The target is a bacterial adenylosuccinate lyase C-terminal domain-containing protein.

Target sequence: MQEALCRELGLQTPLICWHARRDDLIEFVCTLSLVTAAVGNIAHEIITLQRTEIGELEEPHASTKVGSSTMPHKRNPMMCESVLGLARLARQHAALAIDSSLNENERDWSTVQAEWAFVGESCLLAAVALDQIAPVLSGLTVNVERMRANLGLTGGLMLSEAVMMRLAQTMGRLRAHDVVHELAMTSHEDGIPFAQLLVQDPRVSSILSRSQIDQLLDPASYTGLATDMVDRVLSRLATS

Starting minibinder sequence: MSPAARLLMRMQRRIRYLIDNDQFDEANELIYEALDVLNDIEDPEVQREGLQEVIALKIYRGRNLMEYEARNQ

Co-folded model of the target and the binder:
Amino acid sequence: MQEALCRELGLQTPLICWHARRDDLIEFVCTLSLVTAAVGNIAHEIITLQRTEIGELEEPHASTKVGSSTMPHKRNPMMCESVLGLARLARQHAALAIDSSLNENERDWSTVQAEWAFVGESCLLAAVALDQIAPVLSGLTVNVERMRANLGLTGGLMLSEAVMMRLAQTMGRLRAHDVVHELAMTSHEDGIPFAQLLVQDPRVSSILSRSQIDQLLDPASYTGLATDMVDRVLSRLATS
Amino acid sequence: MSPAARLLMRMQRRIRYLIDNDQFDEANELIYEALDVLNDIEDPEVQREGLQEVIALKIYRGRNLMEYEARNQ
């Protein structure tokens, strides 16, 4: 079977087939490491969005267990952290498998046995990572109000860019960036509405009228699609 | 050692016992509880070491489960 297939594909005898099988094993291990890396990226995103200053996601709790009432109100996403650890281990095993395939003695029995062990470990680590991320995703808490509030902040940053681009037509991009950045920082630090700072600053008001500023800061100009996406997600969570 | 760290050590021993006796679902539930207990460990070094141990137990569970399933086809 194997030799007949090699002849039909124009491949040489079993030695060439052995090289092809090793490349296939390395590719498989690398593919598993890409899968676990994707799982790790999901976990990392959840960790990021669970940070106190963002607060859009929260991994599930073991709140039904004895002793949970003694735990802090703010919880680190330890399930997601464990997934990241698993993803790092899987990457290390893929690197070891690739390194072992570069051994000058391709037909060394100890090298062949090591490669099979690395394939087995790569499969195990991928399975464990998937087993760990599955309950995280199924029990994920979505903080809708925080998502809506943070989208407003993102919309403000997009509107800041719109103002900067309009000012750049007159004062140049670098200076426009510095002016808008300074006023955005002042707005954040002092709690003064950004629109008010723009209207009051002579560097801006000499170029843009009050109505032009209000038009540039109209959320409808930037938030329509993003807001619709958030509302669609909220609708689906409410019906599931 | 803090009370949370002592609790985690007891949980780790129990998790290993459950795995060694092919009680994989019960072990997994206790692994989830151990991850919660890690939040009560204030020392970051101890917390990191504890997380590494729980990851190792999760892998140990996975290996024993795969071997168990291979024996029973």

None of these binders has been made or assayed, so every structure and effect on binding is a prediction.

The first variant swaps the binder's glutamate 33 to threonine and leucine 35 to glycine, both in helix 2. Glu33 grazes target Ala62 and Lys65, while Leu35 rests against target Met78 and Met79. The variant scores far below the starting design, which remains the incumbent. No reliable bound arrangement emerges. Glycine probably removes a hydrophobic contact and loosens the helix, though the threonine may also contribute.

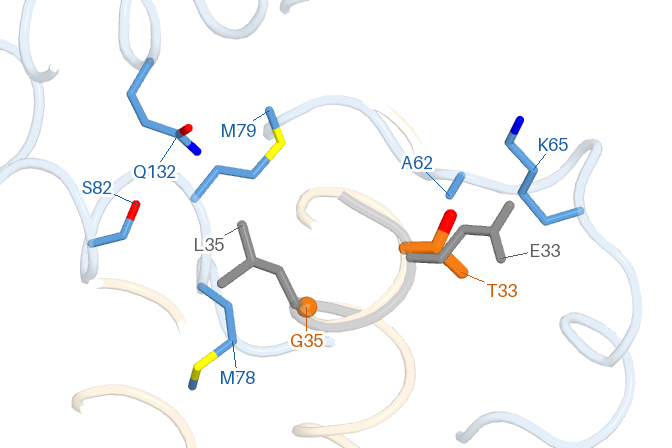
Leucine 35 to glycine and glutamate 33 to threonine are overlaid on the earlier pose, with old side chains gray, new ones orange, and target residues, including Ala62, Met78 and Met79, blue. The close-ups each come from a single predicted structure, whose polar contacts are dashed; the text follows the consensus of the predictions, so the two can differ.

Next come asparagine 39 to alanine and aspartate 40 to leucine, further along helix 2. Binder Asn39 lies against target Arg75 and Asn76 and hydrogen-bonds to the latter's backbone; Asp40 has no consistent partner. The pair is predicted to diminish binding greatly and is dropped. The binder's placement becomes uncertain, plausibly because alanine's side chain cannot supply that hydrogen bond.

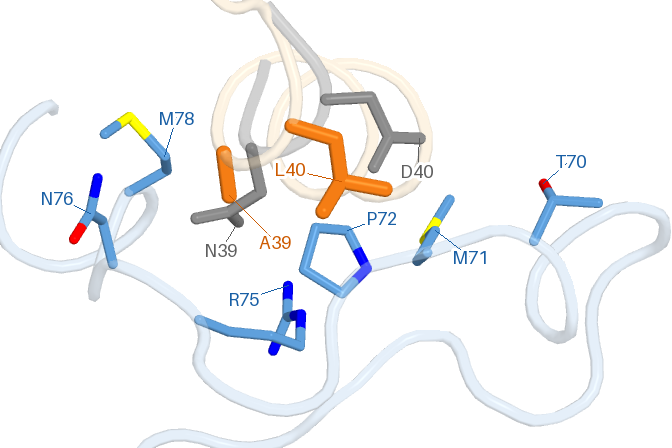
Asparagine 39 to alanine and aspartate 40 to leucine are overlaid on the earlier pose near target Arg75 and Asn76.

In helix 3, a lone swap takes isoleucine 55 to threonine, at a position touching target Ser82 and Leu86. This variant comes out ahead in the prediction and becomes the incumbent. Thr55 keeps the Leu86 contact and hydrogen-bonds to Ser82, suggesting that its methyl and hydroxyl suit this partly polar patch.

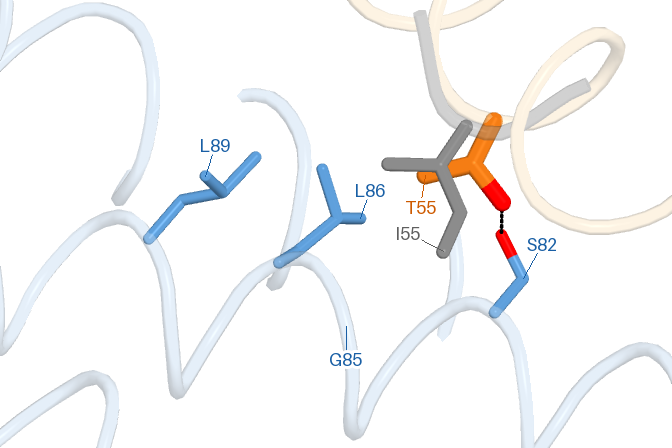
Isoleucine 55 to threonine is shown with target Ser82, Gly85, Leu86 and Leu89.

Another variant combines leucine 7 to tyrosine with asparagine 39 to tryptophan. Binder Leu7, in helix 1, makes no lasting contact, whereas Asn39 engages the target loop at Arg75 and Asn76. The result is expected to be a much weaker binder, and the incumbent stays. It finds no dependable position on the target. Tryptophan may be too bulky beside the loop, although its effect is not isolated.

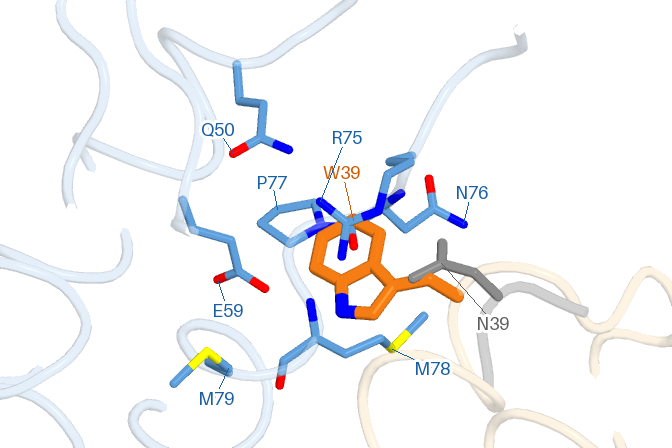
Asparagine 39 to tryptophan is overlaid on the earlier pose beside target Arg75, Asn76 and Met78.

Within helix 2, asparagine 28 to lysine accompanies tyrosine 32 to leucine. Asn28 skims target Asp131; Tyr32 hydrogen-bonds to that residue's backbone and covers target Met79, Gln132 and Pro135. These swaps score far below the incumbent and are discarded. With no trustworthy complex to inspect, one possible cause is that leucine replaces neither tyrosine's broad ring nor its hydroxyl.

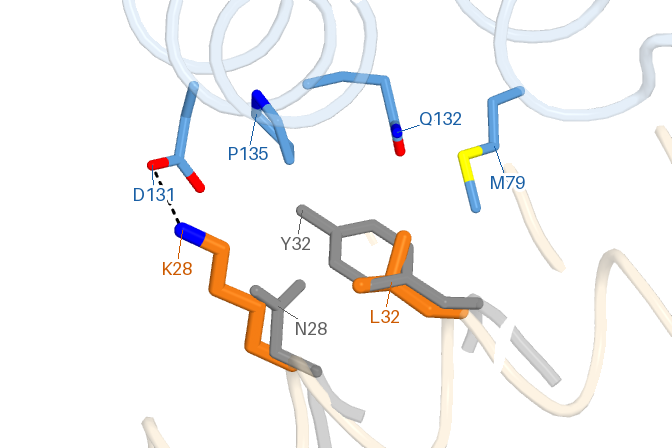
Tyrosine 32 to leucine and asparagine 28 to lysine appear with target Met79, Asp131, Gln132 and Pro135.

Now consider aspartate 36 to glutamate with lysine 58 to glutamine. Asp36, in helix 2, touches target Ala62 and forms a salt bridge with Arg75. Lys58, in helix 3, lies along target Val128 and Gln132, hydrogen-bonds to the latter and pairs with the charge of Asp131. The combination is predicted to boost binding, and both swaps join the incumbent.

Glu36 keeps the same partners, while Gln58 gives up the salt bridge and hydrogen-bonds to target Ser82 and Gln132. Binder Asn28 and Tyr32 also gain hydrogen bonds to Gln132, and binder Glu33 meets target Ser63. This polar network may explain the gain, but neither swap can be credited alone.

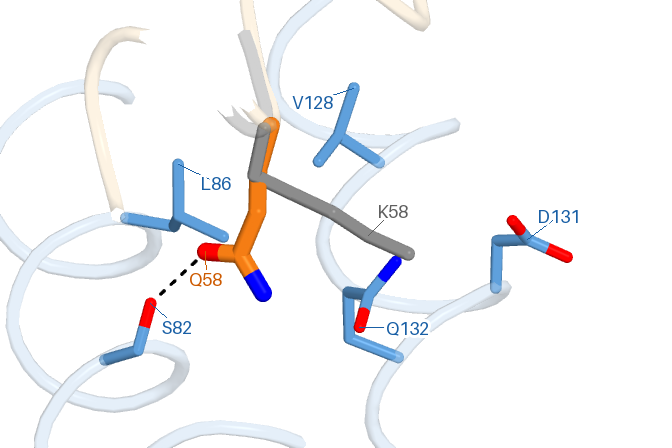
Lysine 58 to glutamine is shown among target Ser82, Val128, Asp131 and Gln132.

The following variant returns threonine 55 to isoleucine and changes methionine 66 to phenylalanine, both in helix 3. Thr55 hydrogen-bonds to target Ser82 and touches Leu86; Met66 leans on target Leu124. Scoring above the incumbent, this design replaces it. Ile55 again sits against Ser82 and Leu86, and Phe66 reaches target Ala127 as well as Leu124. Since threonine was favored earlier, the ring's wider hydrophobic contact may outweigh a cost at 55, or the preference there may have shifted now that binder Gln58 also bonds to Ser82.

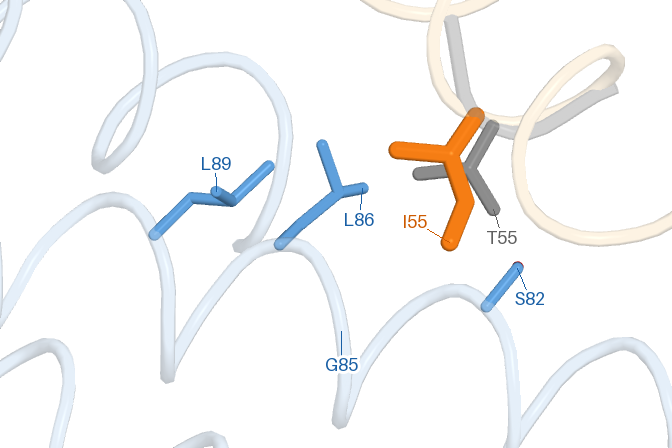
Threonine 55 to isoleucine is seen beside target Ser82 and Leu86.

Aspartate 40 to glutamate lengthens a helix 2 side chain that has no regular target contact. The variant scores about level with the incumbent and is not kept. Glu40 only brushes target Ser68, apparently too lightly to matter.

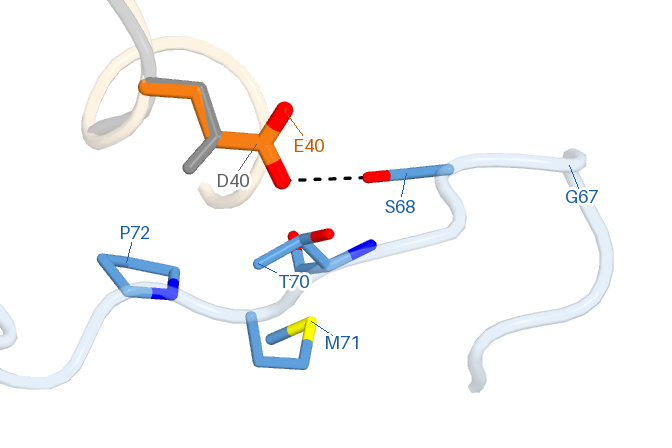
Aspartate 40 to glutamate appears near target Gly67, Ser68 and Thr70.

Leucine 35 to proline is then paired with arginine 61 to glutamine. Binder Leu35 contacts target Met78 and Met79, and Arg61, in helix 3, forms a salt bridge with target Asp131. In the prediction the pair comes out behind, leaving the incumbent in place. Pro35 still meets both methionines, but Gln61 has no stable partner. Binder Asn28 loses its bond to target Gln132 and Leu51 leaves target Met78, though Asp40 gains a hydrogen bond to the backbone of target Ser69. Helix strain and the missing salt bridge are both plausible causes.

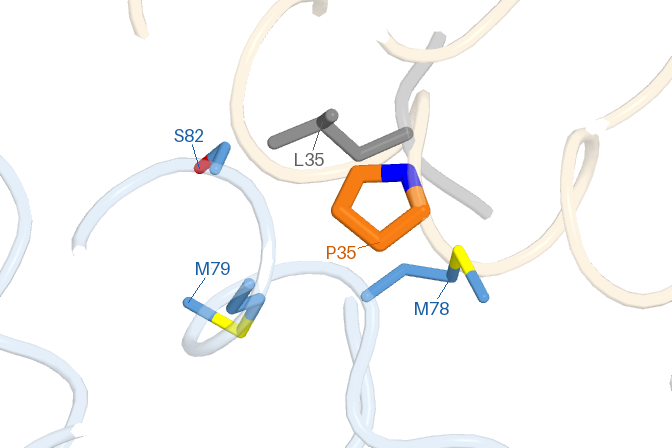
Leucine 35 to proline is shown with target Met78, Met79 and Ser82.

A further variant takes glutamate 33 to tryptophan and leucine 35 to glutamine. Glu33 has only glancing contact with target Ala62, Ser63 and Thr64, while Leu35 sits on the target's methionine pair. The design is expected to be a weaker binder and is set aside. Trp33 settles against target Ala62, Ser63 and Val66, and Gln35 keeps the methionines while hydrogen-bonding to target Ser82, but binder Leu51 loses Met78. The added contacts may not repay the cost of placing a polar amide against nonpolar side chains.

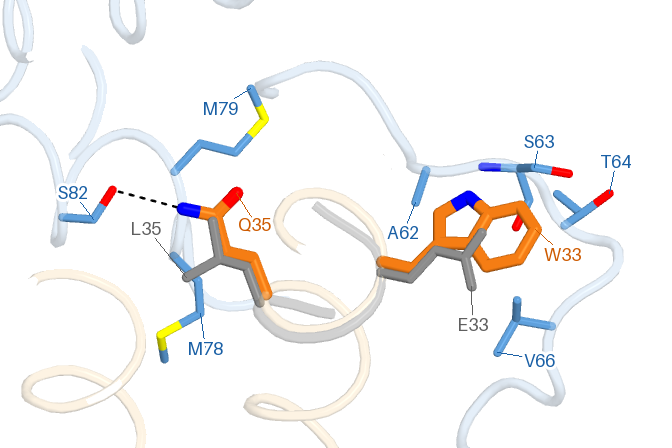
Glutamate 33 to tryptophan and leucine 35 to glutamine appear with target Ala62, Val66, Met78 and Met79.

In helix 3, leucine 51 to tyrosine comes with isoleucine 55 to tyrosine. Leu51 touches target Met78, Glu81 and Ser82, and Ile55 touches target Ser82 and Leu86. The prediction puts this variant far behind, so neither swap is retained. Tyr51 keeps only Met78 and Tyr55 only Ser82. Binder Leu38 and Gln47 lose Met78, and Asn39 trades its bond to the target Asn76 backbone for a Met78 contact, while Ile59 gains target Leu124. The large rings probably disturb a close fit.

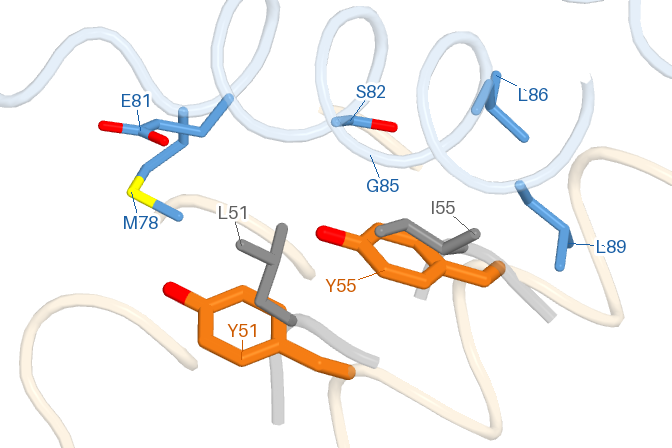
Isoleucine 55 to tyrosine and leucine 51 to tyrosine are shown with target Met78, Glu81, Ser82 and Leu86.

Valine 37 to threonine alters a helix 2 residue with no persistent target partner. Predicted binding is essentially unchanged, and the incumbent stands. Thr37 likewise stays off the target, which may explain the tolerance. Binder Leu51 loses target Met78, for no evident reason.

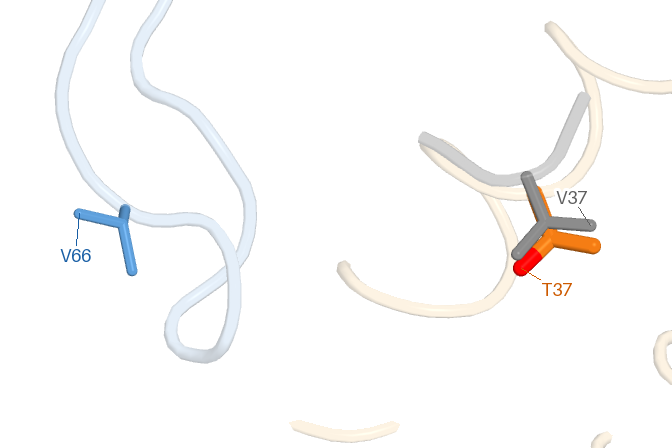
Valine 37 to threonine is drawn with target Val66.

The next swaps are glutamate 36 to aspartate and leucine 38 to asparagine. Binder Glu36 touches target Ala62, hydrogen-bonds to its backbone and forms a salt bridge with Arg75; Leu38 rests on target Met78. This variant scores below the incumbent and is dropped. Asp36 scarcely reaches Ala62 and Asn38 only skims Met78, though binder Asn39 now contacts that methionine. Aspartate made the salt bridge in the starting design, so shorter reach is probably not the whole explanation; losing the nonpolar leucine may matter too.

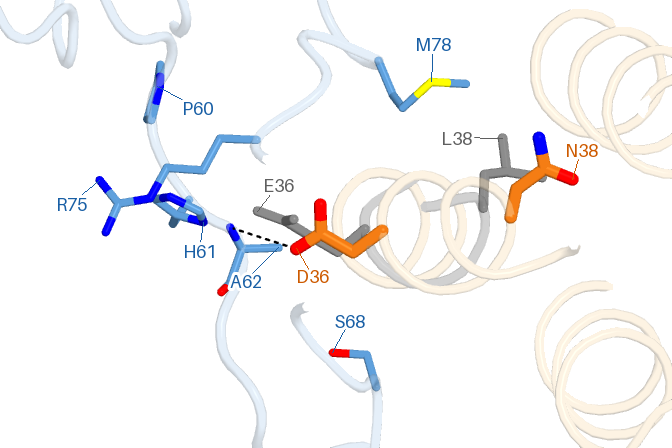
Glutamate 36 to aspartate and leucine 38 to asparagine appear near target Ala62, Arg75 and Met78.

Asparagine 39 to tryptophan is now combined with glutamine 58 to valine. Binder Asn39 hydrogen-bonds to the backbone and side chain of target Asn76, and Gln58 to target Ser82 and Gln132. Together the swaps are predicted to diminish binding sharply, and neither is adopted. No convincing bound position results, perhaps because neither replacement reproduces an amide's hydrogen bonding.

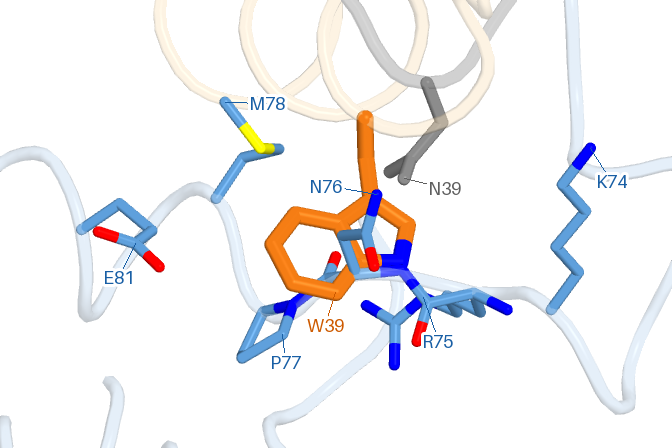
Asparagine 39 to tryptophan is overlaid on the earlier pose near target Lys74, Arg75 and Asn76.

Another pairing is leucine 38 to aspartate with glutamine 58 to proline. Binder Leu38 covers target Met78, while Gln58 links target Ser82 and Gln132. The variant scores far below the incumbent, which is retained. Its placement is unresolved; a charge beside methionine and a proline within helix 3 could each be responsible.

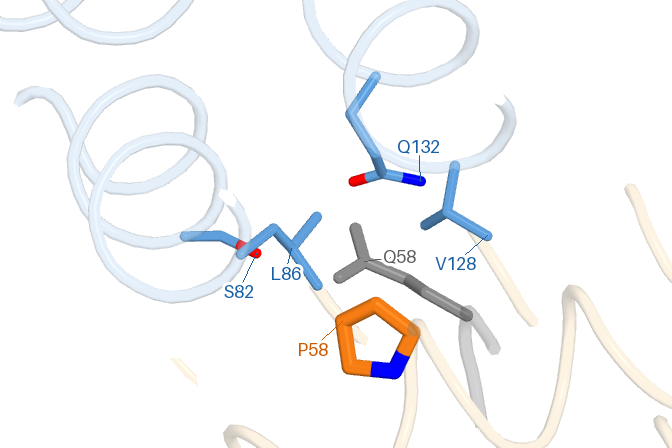
Glutamine 58 to proline is shown with target Ser82, Leu86, Val128 and Gln132.

The best design overall carries aspartate 36 to glutamate, lysine 58 to glutamine and methionine 66 to phenylalanine, with Ile55 restored. It is expected to be a much stronger binder than the start.

Its sequence: MSPAARLLMRMQRRIRYLIDNDQFDEANELIYEALEVLNDIEDPEVQREGLQEVIALQIYRGRNLFEYEARNQ

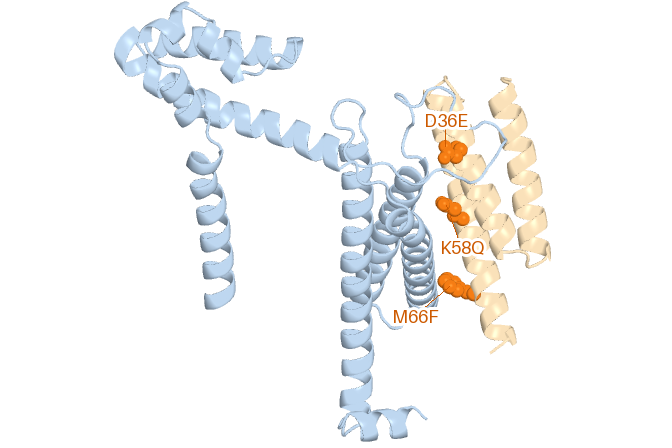
The whole final complex shows the target in pale blue, the binder in pale orange and the side chains that differ from the start as orange spheres.

Against this target, the predictions favor an interface carried by binder helices 2 and 3. Medium-sized nonpolar side chains suit its center: Leu35, Leu38 and Leu51 around target Met78, and Ile55 and Ile59 against target Leu86, with threonine also workable at 55. Aromatic rings fit at binder position 32, over target Met79 and Pro135, and at 66, over target Leu124 and Ala127.

The favored polar contacts are a compact amide at binder position 39 for target Asn76, and hydrogen bonds from binder Asn28, Tyr32 and Gln58 to target Gln132. Binder Glu36, Arg61 and Arg63 complement the charges of target Arg75, Asp131 and Glu121, respectively. Conservative swaps at 37 and 40 make little difference.

The cautions all come from paired swaps, so individual blame is uncertain. Still, the predictions argue against glycine or proline at helical contact sites, polar residues at 35 and 38, bulky rings at 39, 51 and 55, and removing the hydrogen-bonding groups at 32, 39 and 58.